User: The target is a MerR family DNA-binding transcriptional regulator from Ideonella.

Target sequence: MIHPDSAQLATETPAEGVAAREPADPLFGITELCREFGITLRAIRFYEDKGLLQPRRINGSRVYSQRDRARLMLILRSKSLGASLAQIRHYLDLYDAPELNEVSSLRAAEDELQQTLTDLERQQADIGATLAELRHIQQQVQQRLGAST

Starting minibinder: QEELSLEEIVFTIAGSTFIASILLAALGGDDDDDDDDDDAPASVTVESLAELESDQRAFFELRKAR

Backbone model:
Amino acid sequence: MIHPDSAQLATETPAEGVAAREPADPLFGITELCREFGITLRAIRFYEDKGLLQPRRINGSRVYSQRDRARLMLILRSKSLGASLAQIRHYLDLYDAPELNEVSSLRAAEDELQQTLTDLERQQADIGATLAELRHIQQQVQQRLGAST
Amino acid sequence: QEELSLEEIVFTIAGSTFIASILLAALGGDDDDDDDDDDAPASVTVESLAELESDQRAFFELRKAR
Repeated sequence: MIHPDSAQLATETPAEGVAAREPADPLFGITELCREFGITLRAIRFYEDKGLLQPRRINGSRVYSQRDRARLMLILRSKSLGASLAQIRHYLDLYDAPELNEVSSLRAAEDELQQTLTDLERQQADIGATLAELRHIQQQVQQRLGAST
Repeated sequence: QEELSLEEIVFTIAGSTFIASILLAALGGDDDDDDDDDDAPASVTVESLAELESDQRAFFELRKAR
């Protein structure tokens, strides 16, 4: 038996046995997010330049929090649905507003909802009118086709 | 105690309004801002809107959790 290792061990006197736990907030690097979402470095920097992302800087490097990651997910999903960058920015700014717990914020949101409902109802009516016209034309054509026999 | 806080109601309204604005743009009701950098045609389906709503909820839950 020959490994009387030189474990000359510094005996640390333990102050006490209780382990303190720190909350762990995940942080992400720019390359990690690009890989995760399948986008380029240029794309993430473009969203930052447009004010859609505002990562913190730690030691000169961009660091993205869990909230920043979720914000990027929303940006990418919204773009895939055809939202403009102005629409996305407006929506994300509302979500980050510090005073969402105020009646004035509820009133503003309700006003925007009401306007959007009015616009949708107008579009629905326009589509309905177009359908009615196309159905009338179809009937005329079908009559001409039937008369050819 | 209460079922929905004021914050949750505002988030729900804002999220629904945003989805509706995407539908309005897809219907071609707006022709002023078509010069964005991306020109890929969007595909708006019930499934893709459900995915957006799921992402909105996840983002809201991060706010609630602090």

Every structure and binding effect discussed here is computed rather than measured. What comes of the first step, A to E at binder position 58?

Model: It is expected to help, and it is kept. A58, in helix 2, has no steady partner, whereas glutamate just reaches the target's R69 and M73. Its negative charge may suit the nearby arginine.

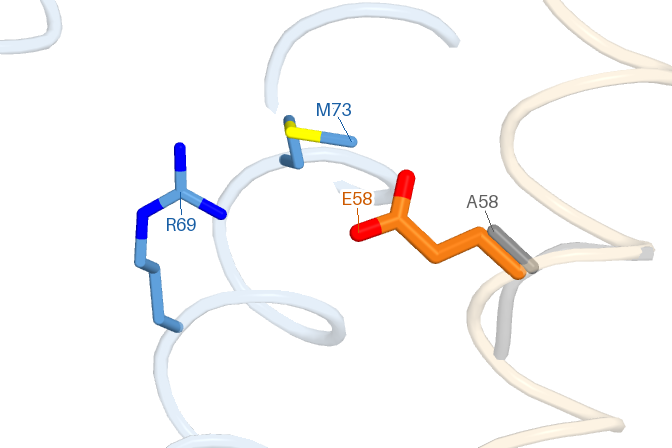
A to E at position 58, with the old side chain gray, the new one orange and target R69 and M73 blue. The close-ups each come from a single predicted structure, whose polar contacts are dashed; some don't hold up in repeat predictions, and the text doesn't count them.

User: What about L to K at position 6 with I to F at position 13?

Model: The pair is expected to hurt and is dropped. In helix 1, L6 rests against target N101, E102 and L106, and I13 against A109 and L113. The variant cannot be placed reliably, so its contacts are unknown; added charge or bulk could be responsible.

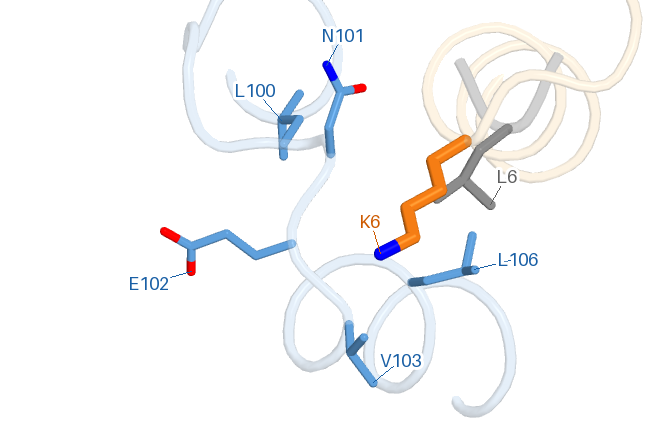
L to K at position 6, beside target N101, E102 and L106.

User: And S to Y at position 43 with R to I at position 63?

Model: These are predicted to be harmless, but are not kept. Loop position 43 still grazes target L81. In helix 2, isoleucine removes a positive charge near target R67 and retains Y95 but loses L100, changes that may offset each other.

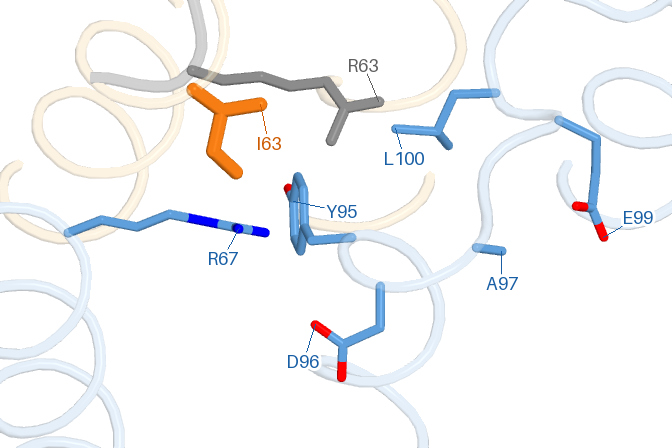
R to I at position 63, near target R67, Y95 and L100.

User: How about F to D at position 59 with A to L at position 65?

Model: This variant is predicted to bind far worse and is discarded. Both sites lie in helix 2, where A65 has no steady contact but F59 nestles among target R67, A70, R71, L74 and Y95. The new arrangement is uncertain. Burying a charge is the likelier problem, though neither edit is tested alone.

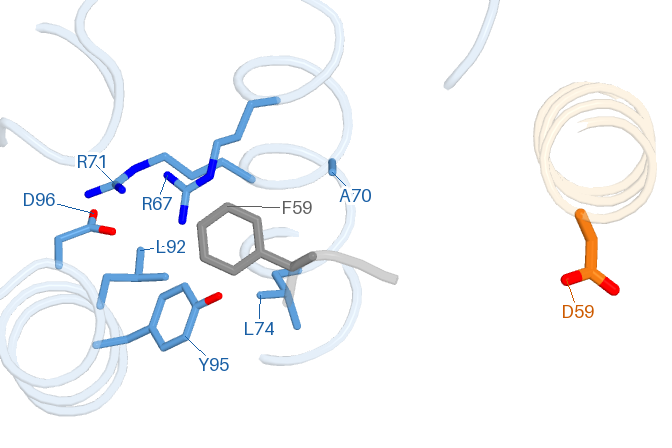
F to D at position 59, overlaid on the earlier pose, with target A70, L74 and Y95.

User: What does F to Q at position 18 do alone?

Model: It is expected to hurt greatly, so F18 stays. This helix 1 ring sits among target S78, A83, Q87, I88 and Y91. Glutamine yields no dependable model of the complex, suggesting that the pocket needs a large, mostly nonpolar side chain.

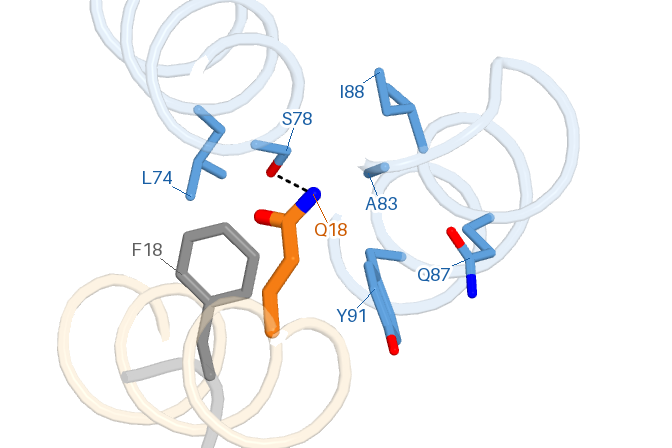
F to Q at position 18, among target S78, I88 and Y91.

User: What follows from E to Y at position 7 with E to A at position 58?

Model: They are predicted to be harmful and are dropped. E7, in helix 1, touches target L100 and makes a backbone hydrogen bond with N101; the variant's contacts are unresolved. The second edit undoes the earlier gain, so tyrosine cannot be singled out.

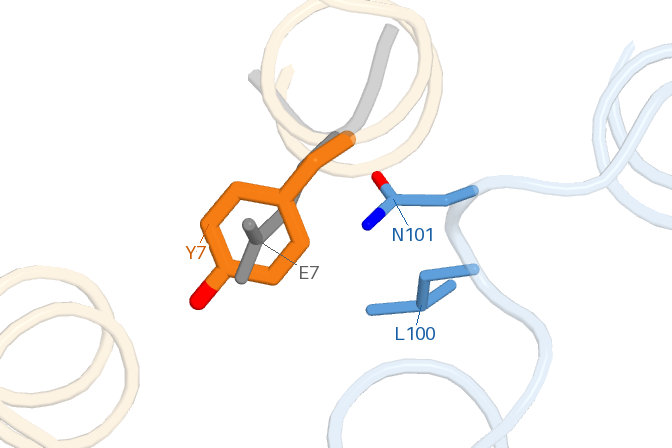
E to Y at position 7, beside target L100 and N101.

User: And I to V at position 13 with D to E at position 33?

Model: Predicted binding is about the same, and neither is adopted. Valine preserves the contacts with target A109 and L113, so a smaller branched group seems sufficient. Loop position 33 loses only a faint contact with target S84.

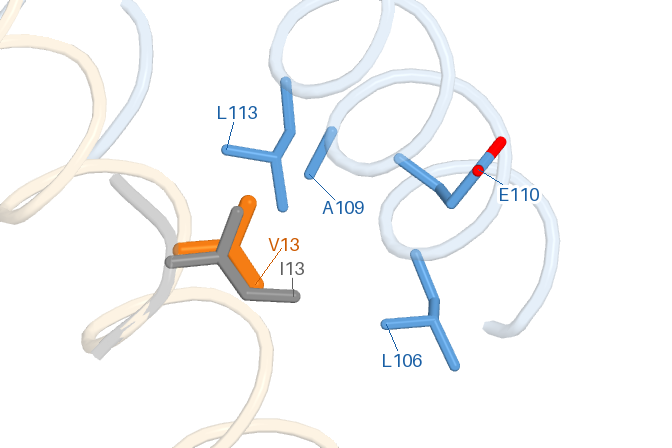
I to V at position 13, facing target A109 and L113.

User: What about A to P at position 42?

Model: It is predicted to be harmless, but is not retained. This loop alanine skims target S80, L81 and G82, while proline settles against G82, apparently an even trade.

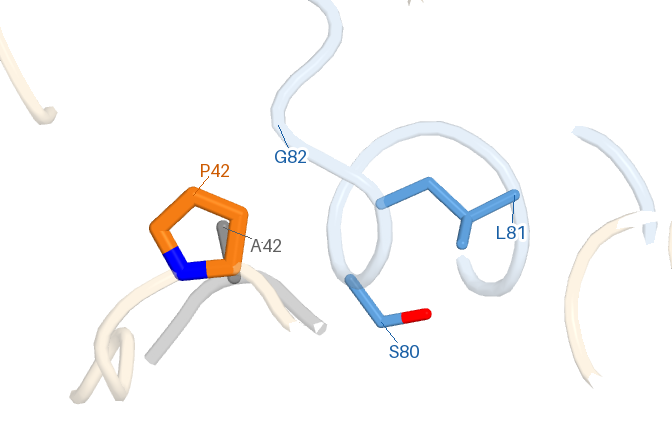
A to P at position 42, alongside target S80, L81 and G82.

User: How do A to L at position 25 and R to N at position 66 fare?

Model: They are expected to make little difference and are left out. Leucine gives helix 1 a new contact with target Q87, without evident benefit. The binder's last residue has no steady partner in either form.

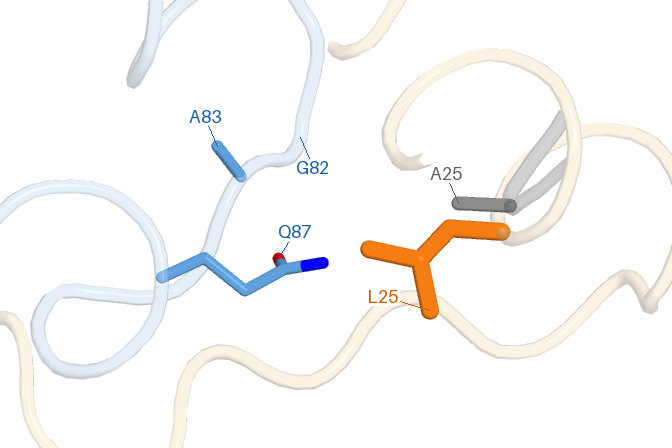
A to L at position 25, near target A83 and Q87.

User: What of E to M at position 7 with V to W at position 10?

Model: This design is predicted to bind worse and is set aside. Position 7 loses its backbone hydrogen bond with target N101. Further along helix 1, tryptophan gains target L94 and Y95 but loses S105, and binder L6 leaves target N101, E102 and L106. Despite new contacts elsewhere, the edits may dislodge the start of the helix.

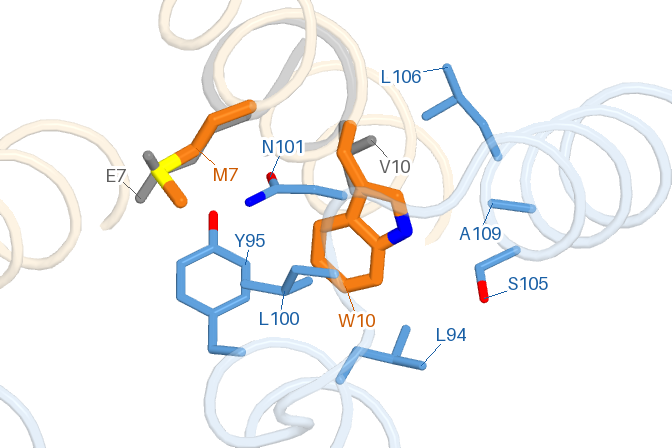
V to W at position 10 and E to M at position 7, with target Y95, L100 and N101.

User: And D to A at position 32?

Model: The prediction is neutral, so D32 stays. This loop site goes from no steady contact to brushing target G82, probably too little to matter.

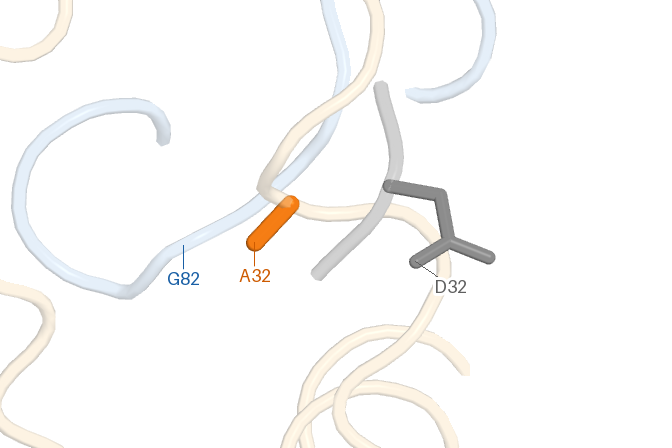
D to A at position 32, with the old binder overlaid on the new pose near target G82.

User: What about T to L at position 17 with F to Y at position 18?

Model: Together they are expected to hurt and are rejected. T17, in helix 1, lies against target E112 and T116, next to binder F18. The variant has no trustworthy placement. Leucine may suit those polar partners poorly, but this step cannot separate the edits.

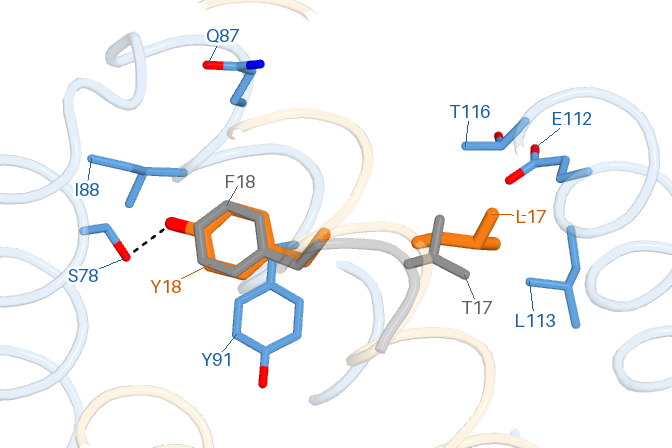
T to L at position 17 and F to Y at position 18, with target Y91, E112 and T116.

User: And D to L at position 33 with S to A at position 43?

Model: The pair is predicted to be harmless, but is not carried forward. Glancing contacts with target S84 and S80 disappear while one with L81 remains, suggesting that these loop side chains contribute little.

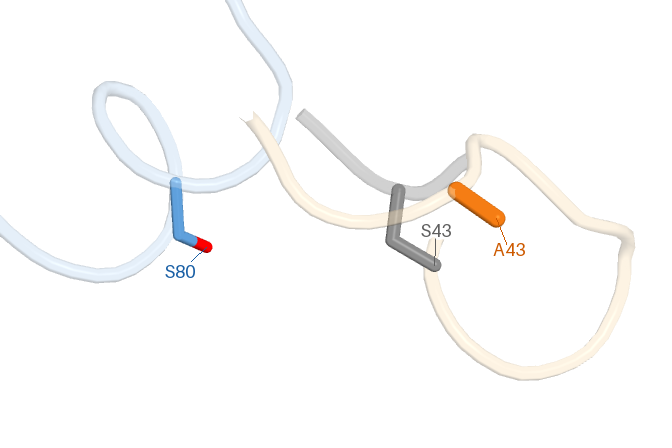
S to A at position 43, beside target S80.

User: What happens with L to Q at position 6 and F to L at position 59?

Model: The result is predicted to bind far better and becomes the best design so far. Glutamine still touches target L106 and adds hydrogen bonds to the backbone of the L100, N101 and E102 loop. L59 keeps target A70, R71, L74 and Y95 but releases R67, whose charge also no longer sits close to binder R63. Binder F11 gains target L94 and L100. The hydrogen bonds, an easier fit or both could explain the gain.

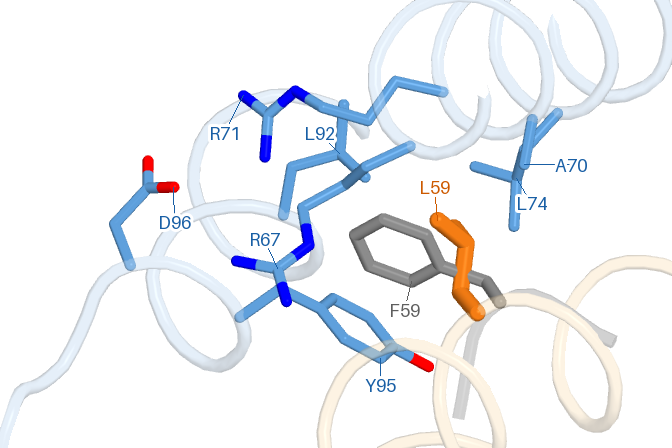
F to L at position 59, among target R67, L74 and Y95.

User: From there, what about Q to Y at position 6 with F to Y at position 18?

Model: Binding is predicted to hold level, and neither is kept. Y6 trades the hydrogen bonds for packing along target N101, E102, V103 and L106. Y18 stays in its pocket, losing target A83 but hydrogen bonding to S78. Tyrosine seems tolerable here, although opposing effects could cancel.

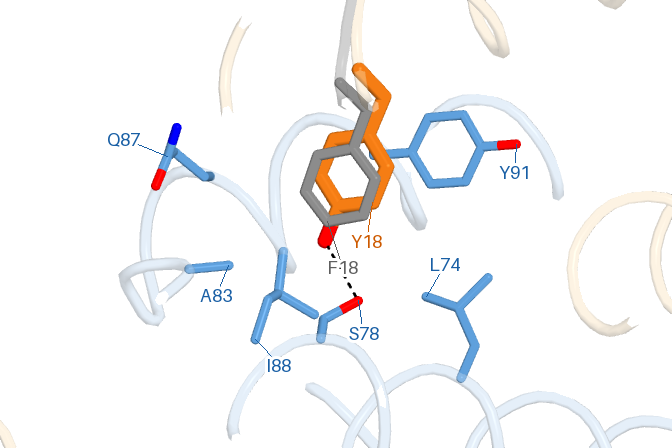
F to Y at position 18, among target S78, I88 and Y91.

User: And L to W at position 59?

Model: It is predicted to be very harmful, so L59 remains. Tryptophan adds contacts with target R67, L92 and D96, but binder F11 loses target L94 and L100, binder L52 loses L74, and binder R63 again approaches R67. The large ring probably props the surfaces apart.

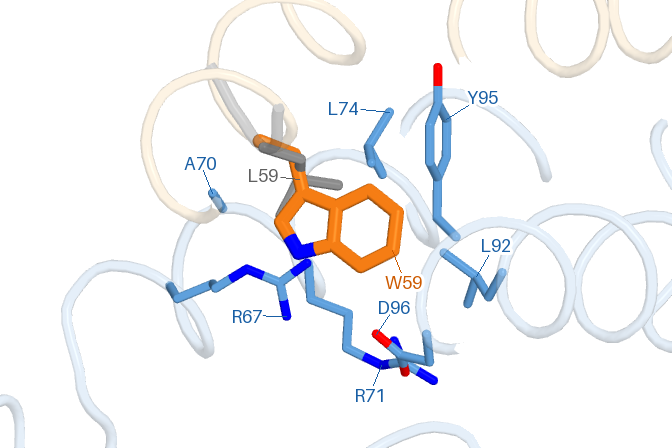
L to W at position 59, among target R67, L92 and Y95.

User: How about S to K at position 21 with S to T at position 48?

Model: The pair is predicted to be helpful, and both are kept. In helix 1, S21 only grazes target Q87, whereas the longer, positive lysine forms a salt bridge with E112. Position 48, in helix 2, brushes target R77 and L81 either way. The salt bridge is a plausible cause, but is not tested alone.

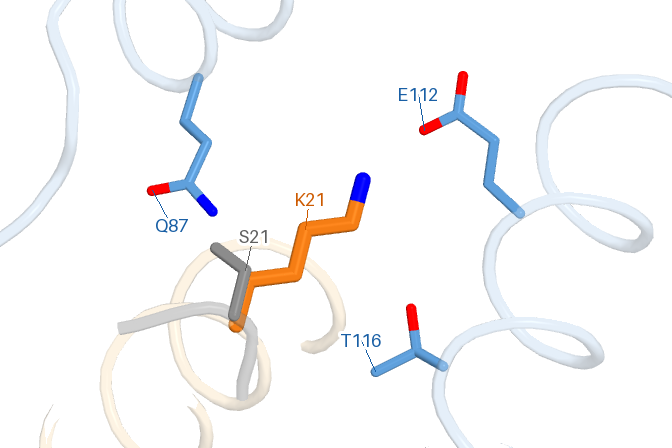
S to K at position 21, near target Q87 and E112.

User: What about L to F at position 52 with L to F at position 59?

Model: They are expected to hurt badly and are dropped. In helix 2, F52 adds target R77 and Y91 to leucine's contacts, and F59 adds R67. As with tryptophan, binder F11 loses target L100 and binder R63 nears R67. Excess bulk again seems likely, at either site or both.

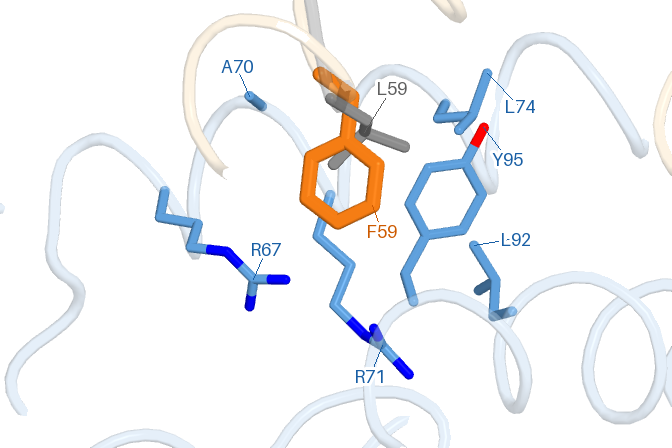
L to F at position 59, among target R67, L74 and Y95.

User: Which design is best overall, and what does this target want?

Model: The best carries Q6, K21, T48, E58 and L59. It is predicted to bind far better than the start, with a confidently modelled interface.

Final sequence: QEELSQEEIVFTIAGSTFIAKILLAALGGDDDDDDDDDDAPASVTVETLAELESDQRELFELRKAR

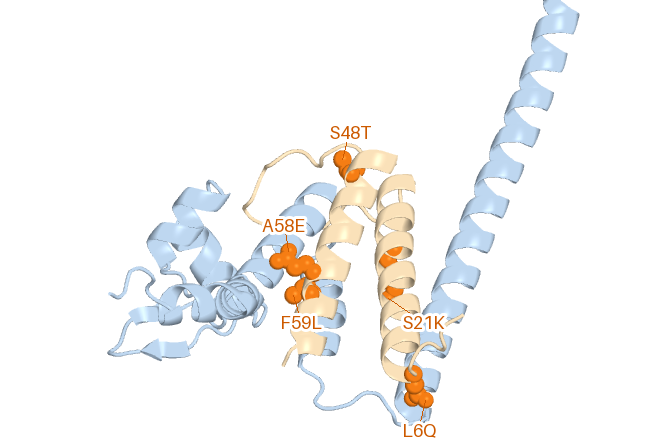
The final complex, with the target pale blue, the binder pale orange and the edited side chains as orange spheres.

In helix 1, the predictions favor an aromatic ring at position 18 against target I88 and Y91, supported by the binder's nonpolar V10, F11, I13 and I22. Glutamine at position 6 can hydrogen bond to the target's loop backbone and lysine at position 21 can pair with target E112, though each arrives with another edit.

In helix 2, they favor leucines at positions 52 and 59 around target L74. The binder's acidic E51 and D55, never edited, pair with target R77, and glutamate at position 58 ends up hydrogen bonded to target Q66.

Edits to the connecting loop bring no predicted gain. The predictions argue against glutamine at position 18 and tryptophan at position 59 and, less directly, against a negative charge at position 59 or bulky rings at positions 10, 52 and 59, even where these touch more of the target.